# A nanobody against a jacalin-type lectin domain

The target, a jacalin-type lectin domain-containing protein from Sistotremastrum: MPEIHGTLFLDGKNLAGNFQLNPIKTFVFDGSIGTAIIKESIHTPAVLIYENENQLRGVHKFQAVFGHTQVTVTIDDGVKFSGKINKPFGPIITAHGEGRWATYHPAAQTTLTVQESDN

The starting nanobody: QVQLQESGGGSVQAGGSLKLSCAASGRTSSSYDMGWFRQAPGQDREFVATIYESGYTKYADSVKGRFTISRDNAKNTGYLQMNSLKPEDTAVYYCAALFLRRGSARDFSTYWGQGTQVTVSS

Predicted structure:
């Protein structure tokens, strides 16, 4: 199964993943949890596992499991991503939501050299 | 500002080796993802290899087993060791690096070097 490394984010009801196939092709999953259960923000390295790139597009329902040591997101077509968490949130929590994939590529005028300030 | 500077290109006979370097400069944290791309005349720019900050690597099938990507996060420098070079490896090689903005899945920037020529003679 192919895998892509990236970052898992949670802030309020917004659960997202940013996965870099390479520096010029990034898949972003932007999702919303139906019930807000987690009060802490999450920003952690994550791994995306998928079968083929065509899965990384469109709108999908998902399940998120907030375990003792990791968060696992399972999308309705079997795509998964997971990341470790540093602080357990108490009992294991299962949440459901809906999200959308977007694919990002460099713009034509940025294909050779781009300089930007750090955030 | 972040700038990427490639070095190590040149001419070599088929079967030879070259090592490319890509140094990032400016006020930056370590890149999240760093990679190499190449473009031969009349062709689209193609992916060669990428290495994540974690050290995990991915390669194009055409270079797998011959090329090795590596990085030194403390120096913000990436390397591409190219062995068993073939004439079809002739191209301008570009370094690219992606930096994420902290706290946002959608805010990131990709930087490119100016390119370095690699020429492999029969």
């Amino acid at each position: 199964m192919p895998e892509i490394h990236g970052t898992l984010f949670l802030d309020g009801k917004n659960l997202a993943g940013n996965f870099q196939l390479n520096p010029i092709k990034t898949f972003v999953f932007d999702g919303s949890i139906g019930t807000a259960i987690i009060k802490e923000s999450i920003h952690t390295p994550a791994v995306l596992i998928y079968e083929n790139e065509n899965q990384l597009r469109g709108v999908h329902k998902f399940q998120a499991v907030f375990g003792h040591t990791q968060v696992t997101v399972t999308i309705d077509d079997g795509v998964k991503f997971s990341g470790k968490i540093n602080k357990p949130f108490g009992p294991i929590i299962t949440a459901h939501g809906e999200g959308r994939w977007a694919t990002y590529h460099p713009a034509a005028q940025t294909t050779l050299t781009v300089q930007e300030s750090d955030n | 500002q972040v700038q990427l500077q490639e070095s190590g290109g040149g001419s070599v006979q088929a079967g030879g080796s070259l090592k490319l370097s890509c140094a990032a400069s400016g006020r930056t944290s370590s890149s999240y993802d760093m990679g190499w791309f190449r473009q031969a005349p009349g062709q689209d720019r193609e992916f060669v290899a990428t290495i994540y900050e974690s050290g995990y690597t991915k390669y194009a099938d055409s270079v797998k087993g011959r090329f090795t990507i590596s990085r030194d996060n403390a120096k913000n420098t990436g390397y591409l060791q190219m062995n068993s070079l073939k004439p079809e490896d002739t191209a301008v090689y570009y370094c690219a690096a992606l930096f994420l903005r902290r706290g946002s899945a959608r805010d990131f920037s990709t930087y490119w070097g100016q390119g370095t020529q690699v020429t492999v003679s029969s």

The site lay mostly on the target's strands and centred on Gln20, Asn22 and the loop residues Pro23 and Ile24. The binder's CDR2 covered target Glu3 and His5, while CDR3 reached across to Phe9, Asp30, His43 and Tyr104. Numbering runs sequentially along each chain and follows no antibody scheme.

Nothing was measured in the laboratory: every structure and outcome here was computed. Each variant was built on the best design so far, the current lead, and compared with it. All edits were in the binder.

## CDR1 and CDR2 along the central strand

Gly35Tyr placed a ring in CDR1, where glycine had only grazed target Pro23. With this edit included, the binder was predicted to track the current lead closely, and the lead stayed unchanged. Tyr35 hydrogen-bonded to the target's Gln20 backbone and lay against Asn22 and Pro23. The pose shifted, bringing binder Trp112 onto Pro23 but separating binder Asp33, Phe37 and Phe47 from target Gln20, Ile24 and Asn22, respectively. Gains and losses apparently cancelled.

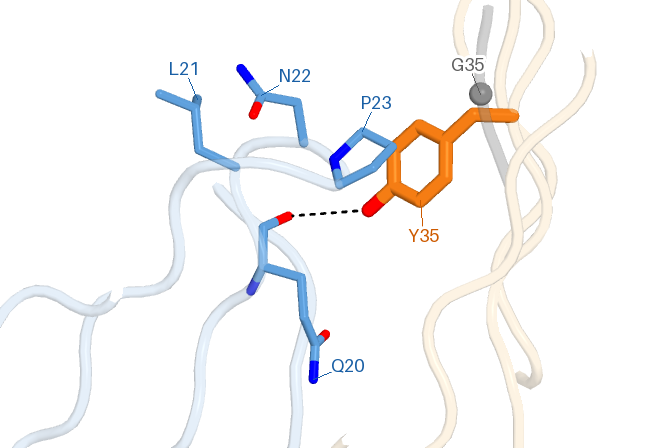
Gly35Tyr beside target Gln20 to Pro23, with the old side chain gray, the new one orange and target residues blue. The close-ups each come from a single predicted structure, whose polar contacts are dashed; some don't hold up in repeat predictions, and the text doesn't count them.

Tyr52Ser removed a CDR2 ring that rested on target His5 and Gln20 and hydrogen-bonded to the Gln20 backbone. Predicted affinity diminished versus the current lead. The variant could not be placed reliably, but serine was probably too short to span the two target residues.

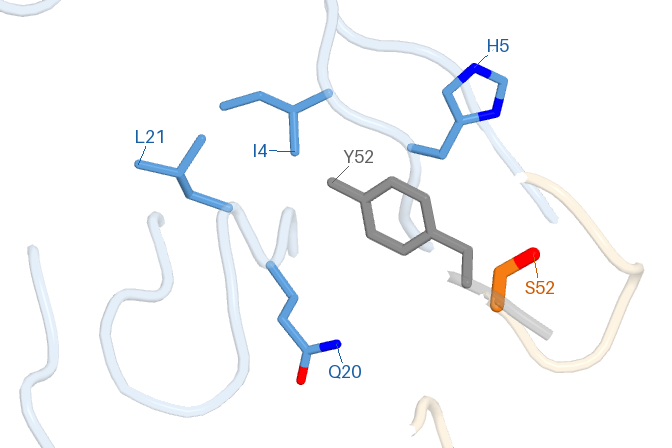
Tyr52Ser with target Ile4, His5, Gln20 and Leu21.

## CDR3 and the surrounding loops

Gly103Ile enlarged a CDR3 residue that brushed target Phe9 and His43. This variant was predicted to bind more weakly than the current lead, and its orientation was uncertain. A large, purely hydrophobic side chain may have fitted poorly at this point in the loop.

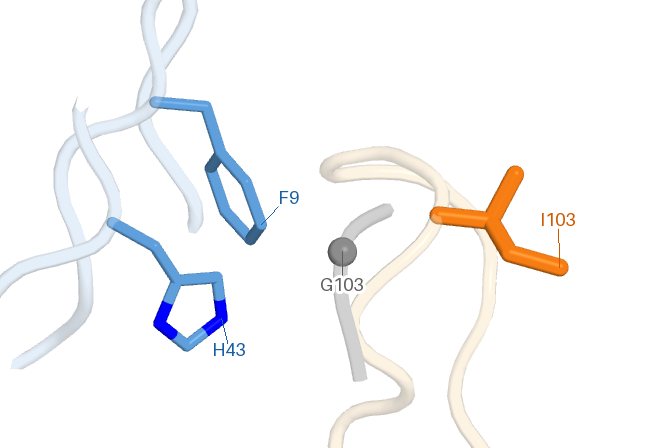
Gly103Ile with target Phe9 and His43.

Tyr56Glu, Ser104Gly and Arg106Gly came together. Tyr56 had covered target Glu3 and His5, Ser104 had skimmed Phe9, and Arg106 had formed a salt bridge with Asp30. Predicted binding moved sharply downward, and no dependable complex emerged. Placing an acid beside Glu3, removing the salt bridge and loosening CDR3 with glycines were all plausible costs, though none was isolated.

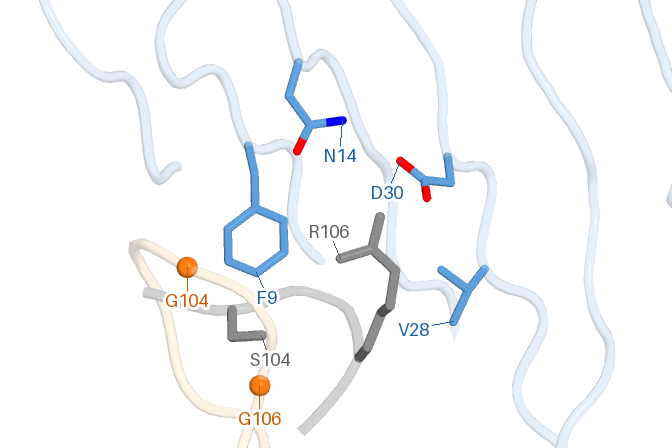
Arg106Gly and Ser104Gly, laid onto the lead's pose, with target Phe9, Asn14, Val28 and Asp30.

Arg101Lys, Thr110Lys and Tyr111Asp altered CDR3. Of the old residues, only Thr110 had held the target steadily, touching Pro23 and hydrogen-bonding to its backbone. Set against the current lead, the variant was a much weaker binder in the prediction, with no settled placement. A long, charged lysine may have been a poor substitute for threonine's short hydroxyl, but the other edits could also have contributed.

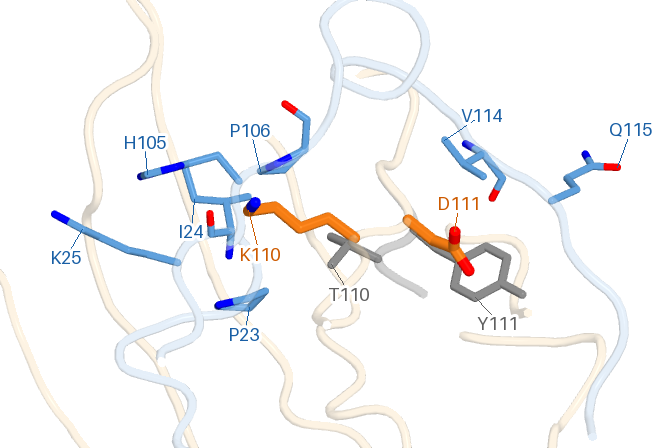
Thr110Lys and Tyr111Asp, laid onto the lead's pose, with target residues including Pro23, Ile24 and Lys25.

Ser29Asn changed a CDR1 residue that had no lasting contact with the target. Modelled recognition of the target was poorer, and the binding geometry was unresolved. The contacts did not explain this result.

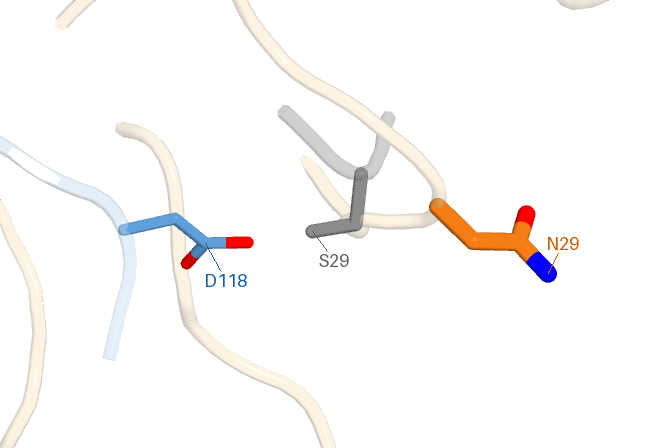
Ser29Asn, laid onto the lead's pose, with target Asp118.

The next variant combined Thr50Val, Leu100Val and Arg106Trp. Thr50 had lightly touched target Leu21 to Pro23, Leu100 had leaned on Thr7, and Arg106 had paired with Asp30. With these edits, the binder was expected to fall far below the current lead, and no pose could be trusted. Tryptophan could not replace the salt bridge and valine shortened the reach toward Thr7, so either might have mattered.

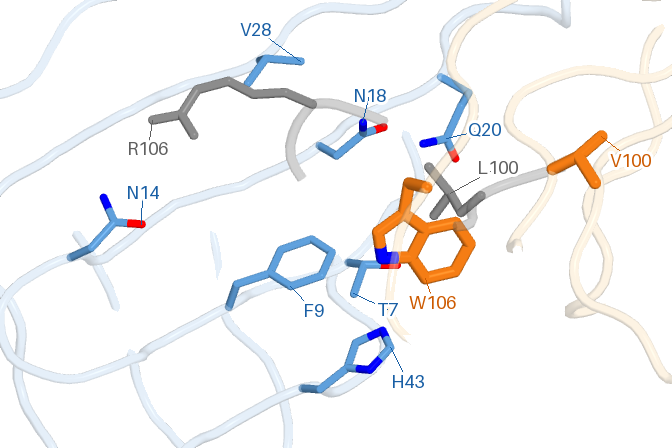
Arg106Trp and Leu100Val, laid onto the lead's pose, with target residues including Thr7, Phe9 and Val28.

Ala96Leu, Leu100Phe and Gly103Leu all added bulk to CDR3. Ala96 had sat against target Pro23, Leu100 against Thr7, and Gly103 at the fringe of Phe9 and His43. Computed affinity fell relative to the current lead, and the complex was poorly defined. Crowding was a reasonable explanation, although it could not be assigned to one position.

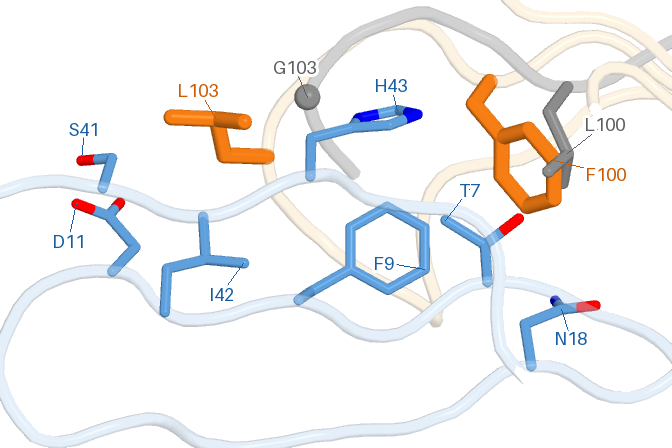
Leu100Phe and Gly103Leu with target residues including Thr7, Phe9 and His43.

## The surface facing Pro23

Ala96Phe, on its own, replaced the methyl group that met target Pro23. Against the current lead, the variant was predicted to bind more weakly. Its placement was unreliable, but together with the Leu96 variant it suggested that this spot had room for only a small side chain.

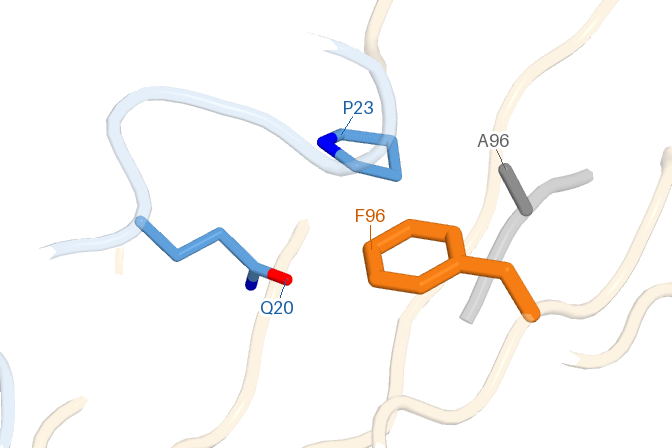
Ala96Phe with target Gln20 and Pro23.

Gly35Lys returned to the glycine that lay just within reach of target Pro23. The predicted direction for binding was steeply downward, with no credible pose. Since tyrosine had been tolerated here, size alone was an unlikely cause. Burying a positive charge against an uncharged stretch of the target seemed more probable.

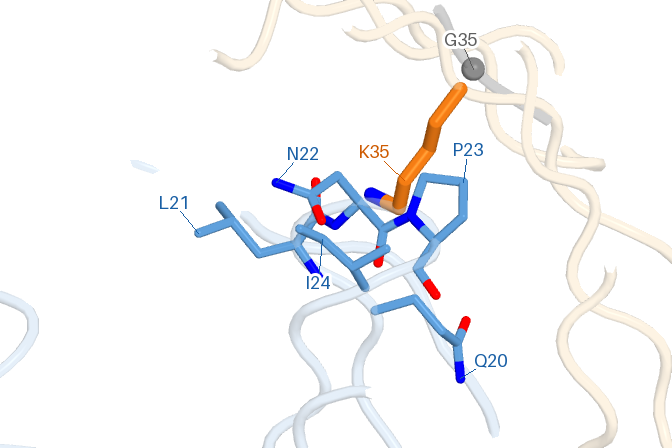
Gly35Lys, laid onto the lead's pose, with target Gln20 to Ile24.

## The CDR3 and CDR2 flanks

Phe108Trp expanded the CDR3 ring that nestled against target Thr26 and Tyr104. The variant was modelled as a weaker binder than the current lead, and its contacts could not be established. The broader indole may have overfilled a space suited to a phenyl ring.

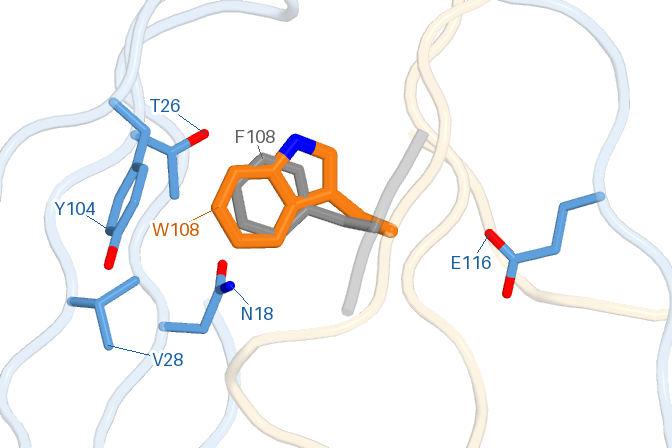
Phe108Trp with target residues including Thr26, Val28 and Tyr104.

Arg101Gln removed a CDR3 charge that had no steady partner on the target. Predicted recognition was poorer, and the variant found no well-defined position. The contacts offered no reason for the decline.

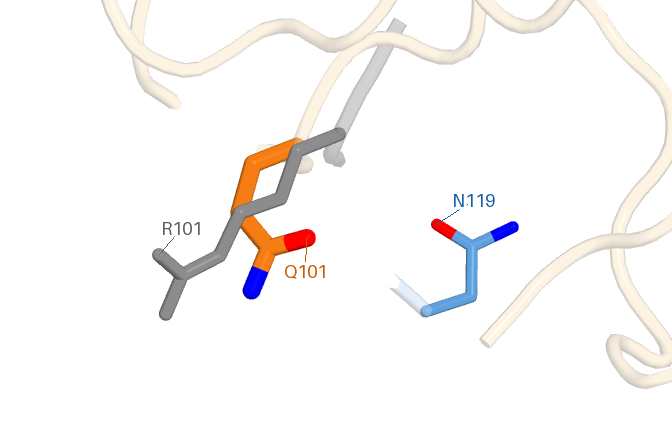
Arg101Gln with target Asn119.

Thr50Ser, Tyr52Met and Ser54Gly reshaped CDR2. Tyr52 had spanned target His5 and Gln20, with Thr50 grazing Leu21 to Pro23 and Ser54 grazing His5. With all three included, the binder was expected to underperform the current lead, and the pose was again doubtful. The result agreed with Tyr52Ser in suggesting a need for a ring at position 52, though the accompanying edits clouded that inference.

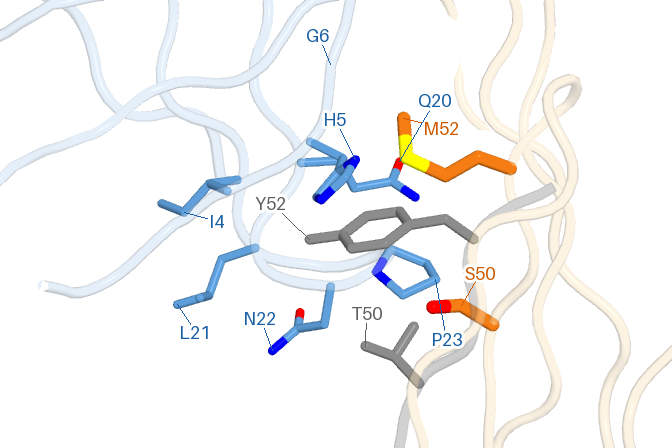
Tyr52Met and Thr50Ser with target residues including His5, Gln20 and Asn22.

## CDR1 and its neighbours around Gln20

Asp33Asn exchanged a carboxylate for an amide at a CDR1 residue that lay against target Gln20. Predicted affinity improved greatly, and this variant became the current lead. Asn33 kept that contact, added a hydrogen bond to the Gln20 backbone and reached Asn22 and Pro23. Asparagine is nearly the same shape as aspartate, but it is neutral and can donate a hydrogen bond. It probably satisfied a backbone carbonyl while sparing the interface a buried charge.

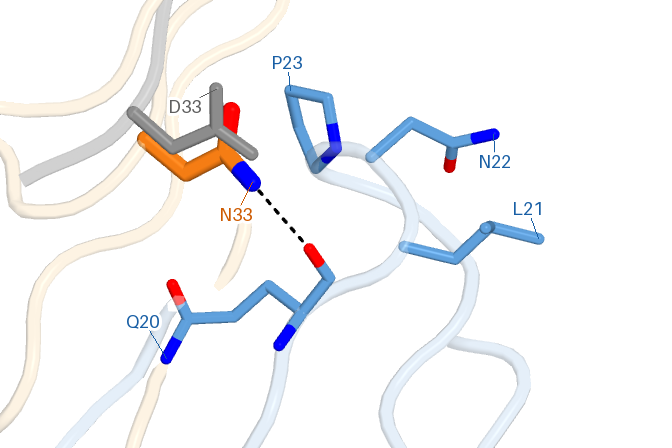
Asp33Asn with target Gln20, Leu21, Asn22 and Pro23.

Asn33Gly then removed the side chain that bonded to the target's Gln20 backbone and touched Gln20, Asn22 and Pro23. This variant was predicted to bind far more weakly than the current lead, which kept Asn33. Gly33 made only faint contact with Gln20, and the pose shifted, with binder Leu100 meeting target Phe9. Absence of charge was apparently not enough, and the amide itself seemed to matter.

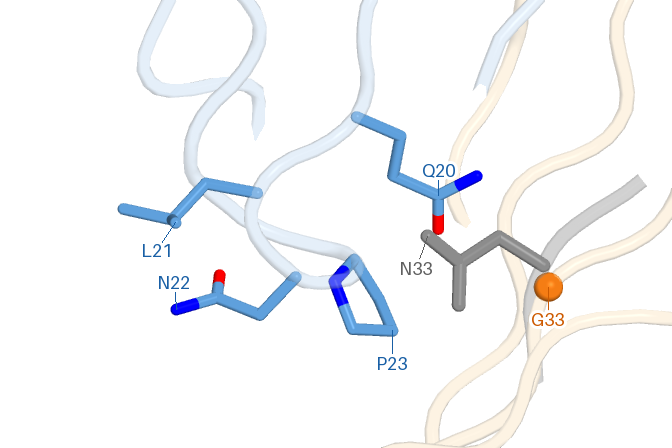
Asn33Gly with target Gln20, Leu21, Asn22 and Pro23.

Tyr32Trp, Tyr52His and Gly103Thr touched all three CDRs. In the lead, Tyr32 hydrogen-bonded to target His43, Tyr52 engaged His5 and Gln20, and Gly103 brushed Phe9 and His43. Predicted binding moved upward, and all three edits were carried forward.

Trp32 only skimmed target Gln20, His52 kept the His5 contact, and Thr103 lightly touched Phe9. Elsewhere, binder Ser54 gained a hydrogen bond to His5, Leu100 met Phe9 and Arg102 met His43, while Asn33 drew away from Asn22 and Pro23. The benefit may have come from this resettling of the loops, and no single edit could be credited. Histidine did preserve a ring at position 52, and threonine was smaller and more polar than the isoleucine and leucine tried at 103.

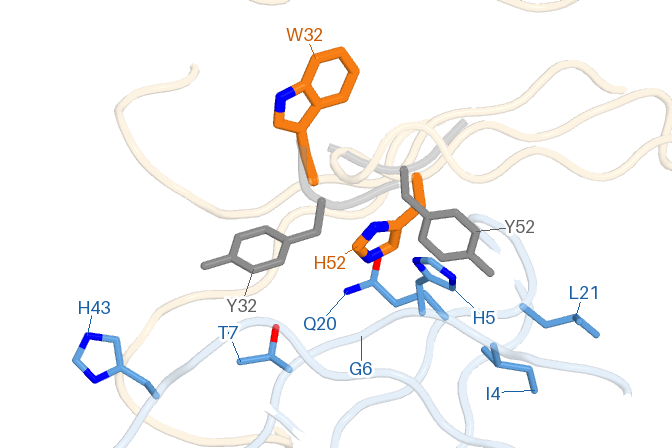
Tyr52His and Tyr32Trp with target residues including His5, Gln20 and His43.

Trp32Gln replaced the large ring at the edge of target Gln20 with a flexible polar side chain. Set against the current lead, the variant was a stronger predicted binder and took its place. Gln32 itself still only grazed Gln20, but neighbouring Asn33 regained target Asn22 and Pro23, while binder Arg106 lost a hydrogen bond to target Tyr104. Removing the indole may have let Asn33 settle more closely.

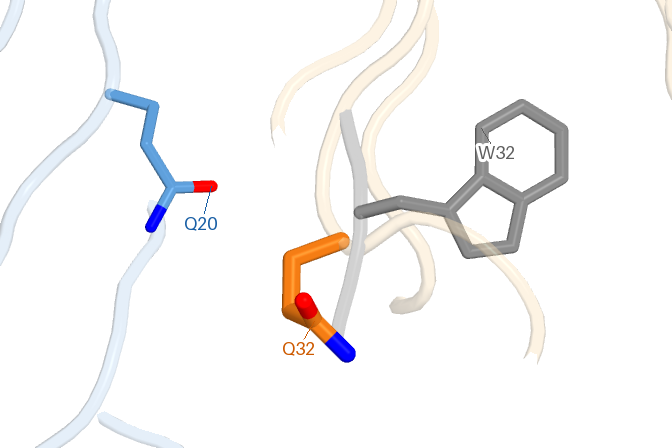
Trp32Gln with target Gln20.

## The whole interface

The best design overall carried Tyr32Gln, Asp33Asn, Tyr52His and Gly103Thr. It was predicted to bind far better than the starting nanobody, with a confidently modelled interface.

Its sequence: QVQLQESGGGSVQAGGSLKLSCAASGRTSSSQNMGWFRQAPGQDREFVATIHESGYTKYADSVKGRFTISRDNAKNTGYLQMNSLKPEDTAVYYCAALFLRRTSARDFSTYWGQGTQVTVSS

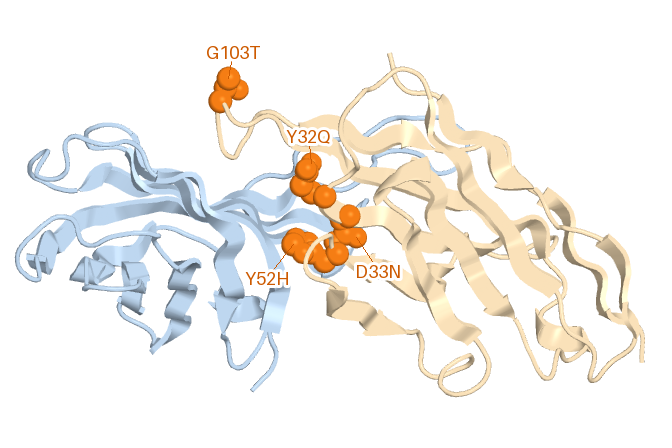
The final complex, with the target pale blue, the binder pale orange and the side chains that differ from the start as orange spheres.

The predictions favored a binder that fitted closely along target Gln20 to Ile24. The clearest preference was for a neutral amide at binder position 33, bonded to the Gln20 backbone. Around it, binder Phe37, Phe47, Leu98 and Trp112 supplied hydrophobic cover, Ala96 provided a small contact for Pro23, and Thr110 bonded to that proline's backbone. At position 32, glutamine was preferred to tryptophan.

On the flanks, the favored designs kept rings at binder positions 52 and 56 over target His5, Leu100 against Thr7 and Phe9, and Phe108 against Thr26 and Tyr104. They also kept Arg106 paired with target Asp30, although that arginine was never changed alone.

The predictions argued against aspartate or glycine at binder position 33, lysine at 35, serine at 52, large hydrophobic residues at 96 and 103, and tryptophan at 108. Even Ser29 and Arg101, which lacked steady contacts, were better left alone than given the replacements tried. Overall, the modelled site favored matched polar groups and a close fit over added bulk.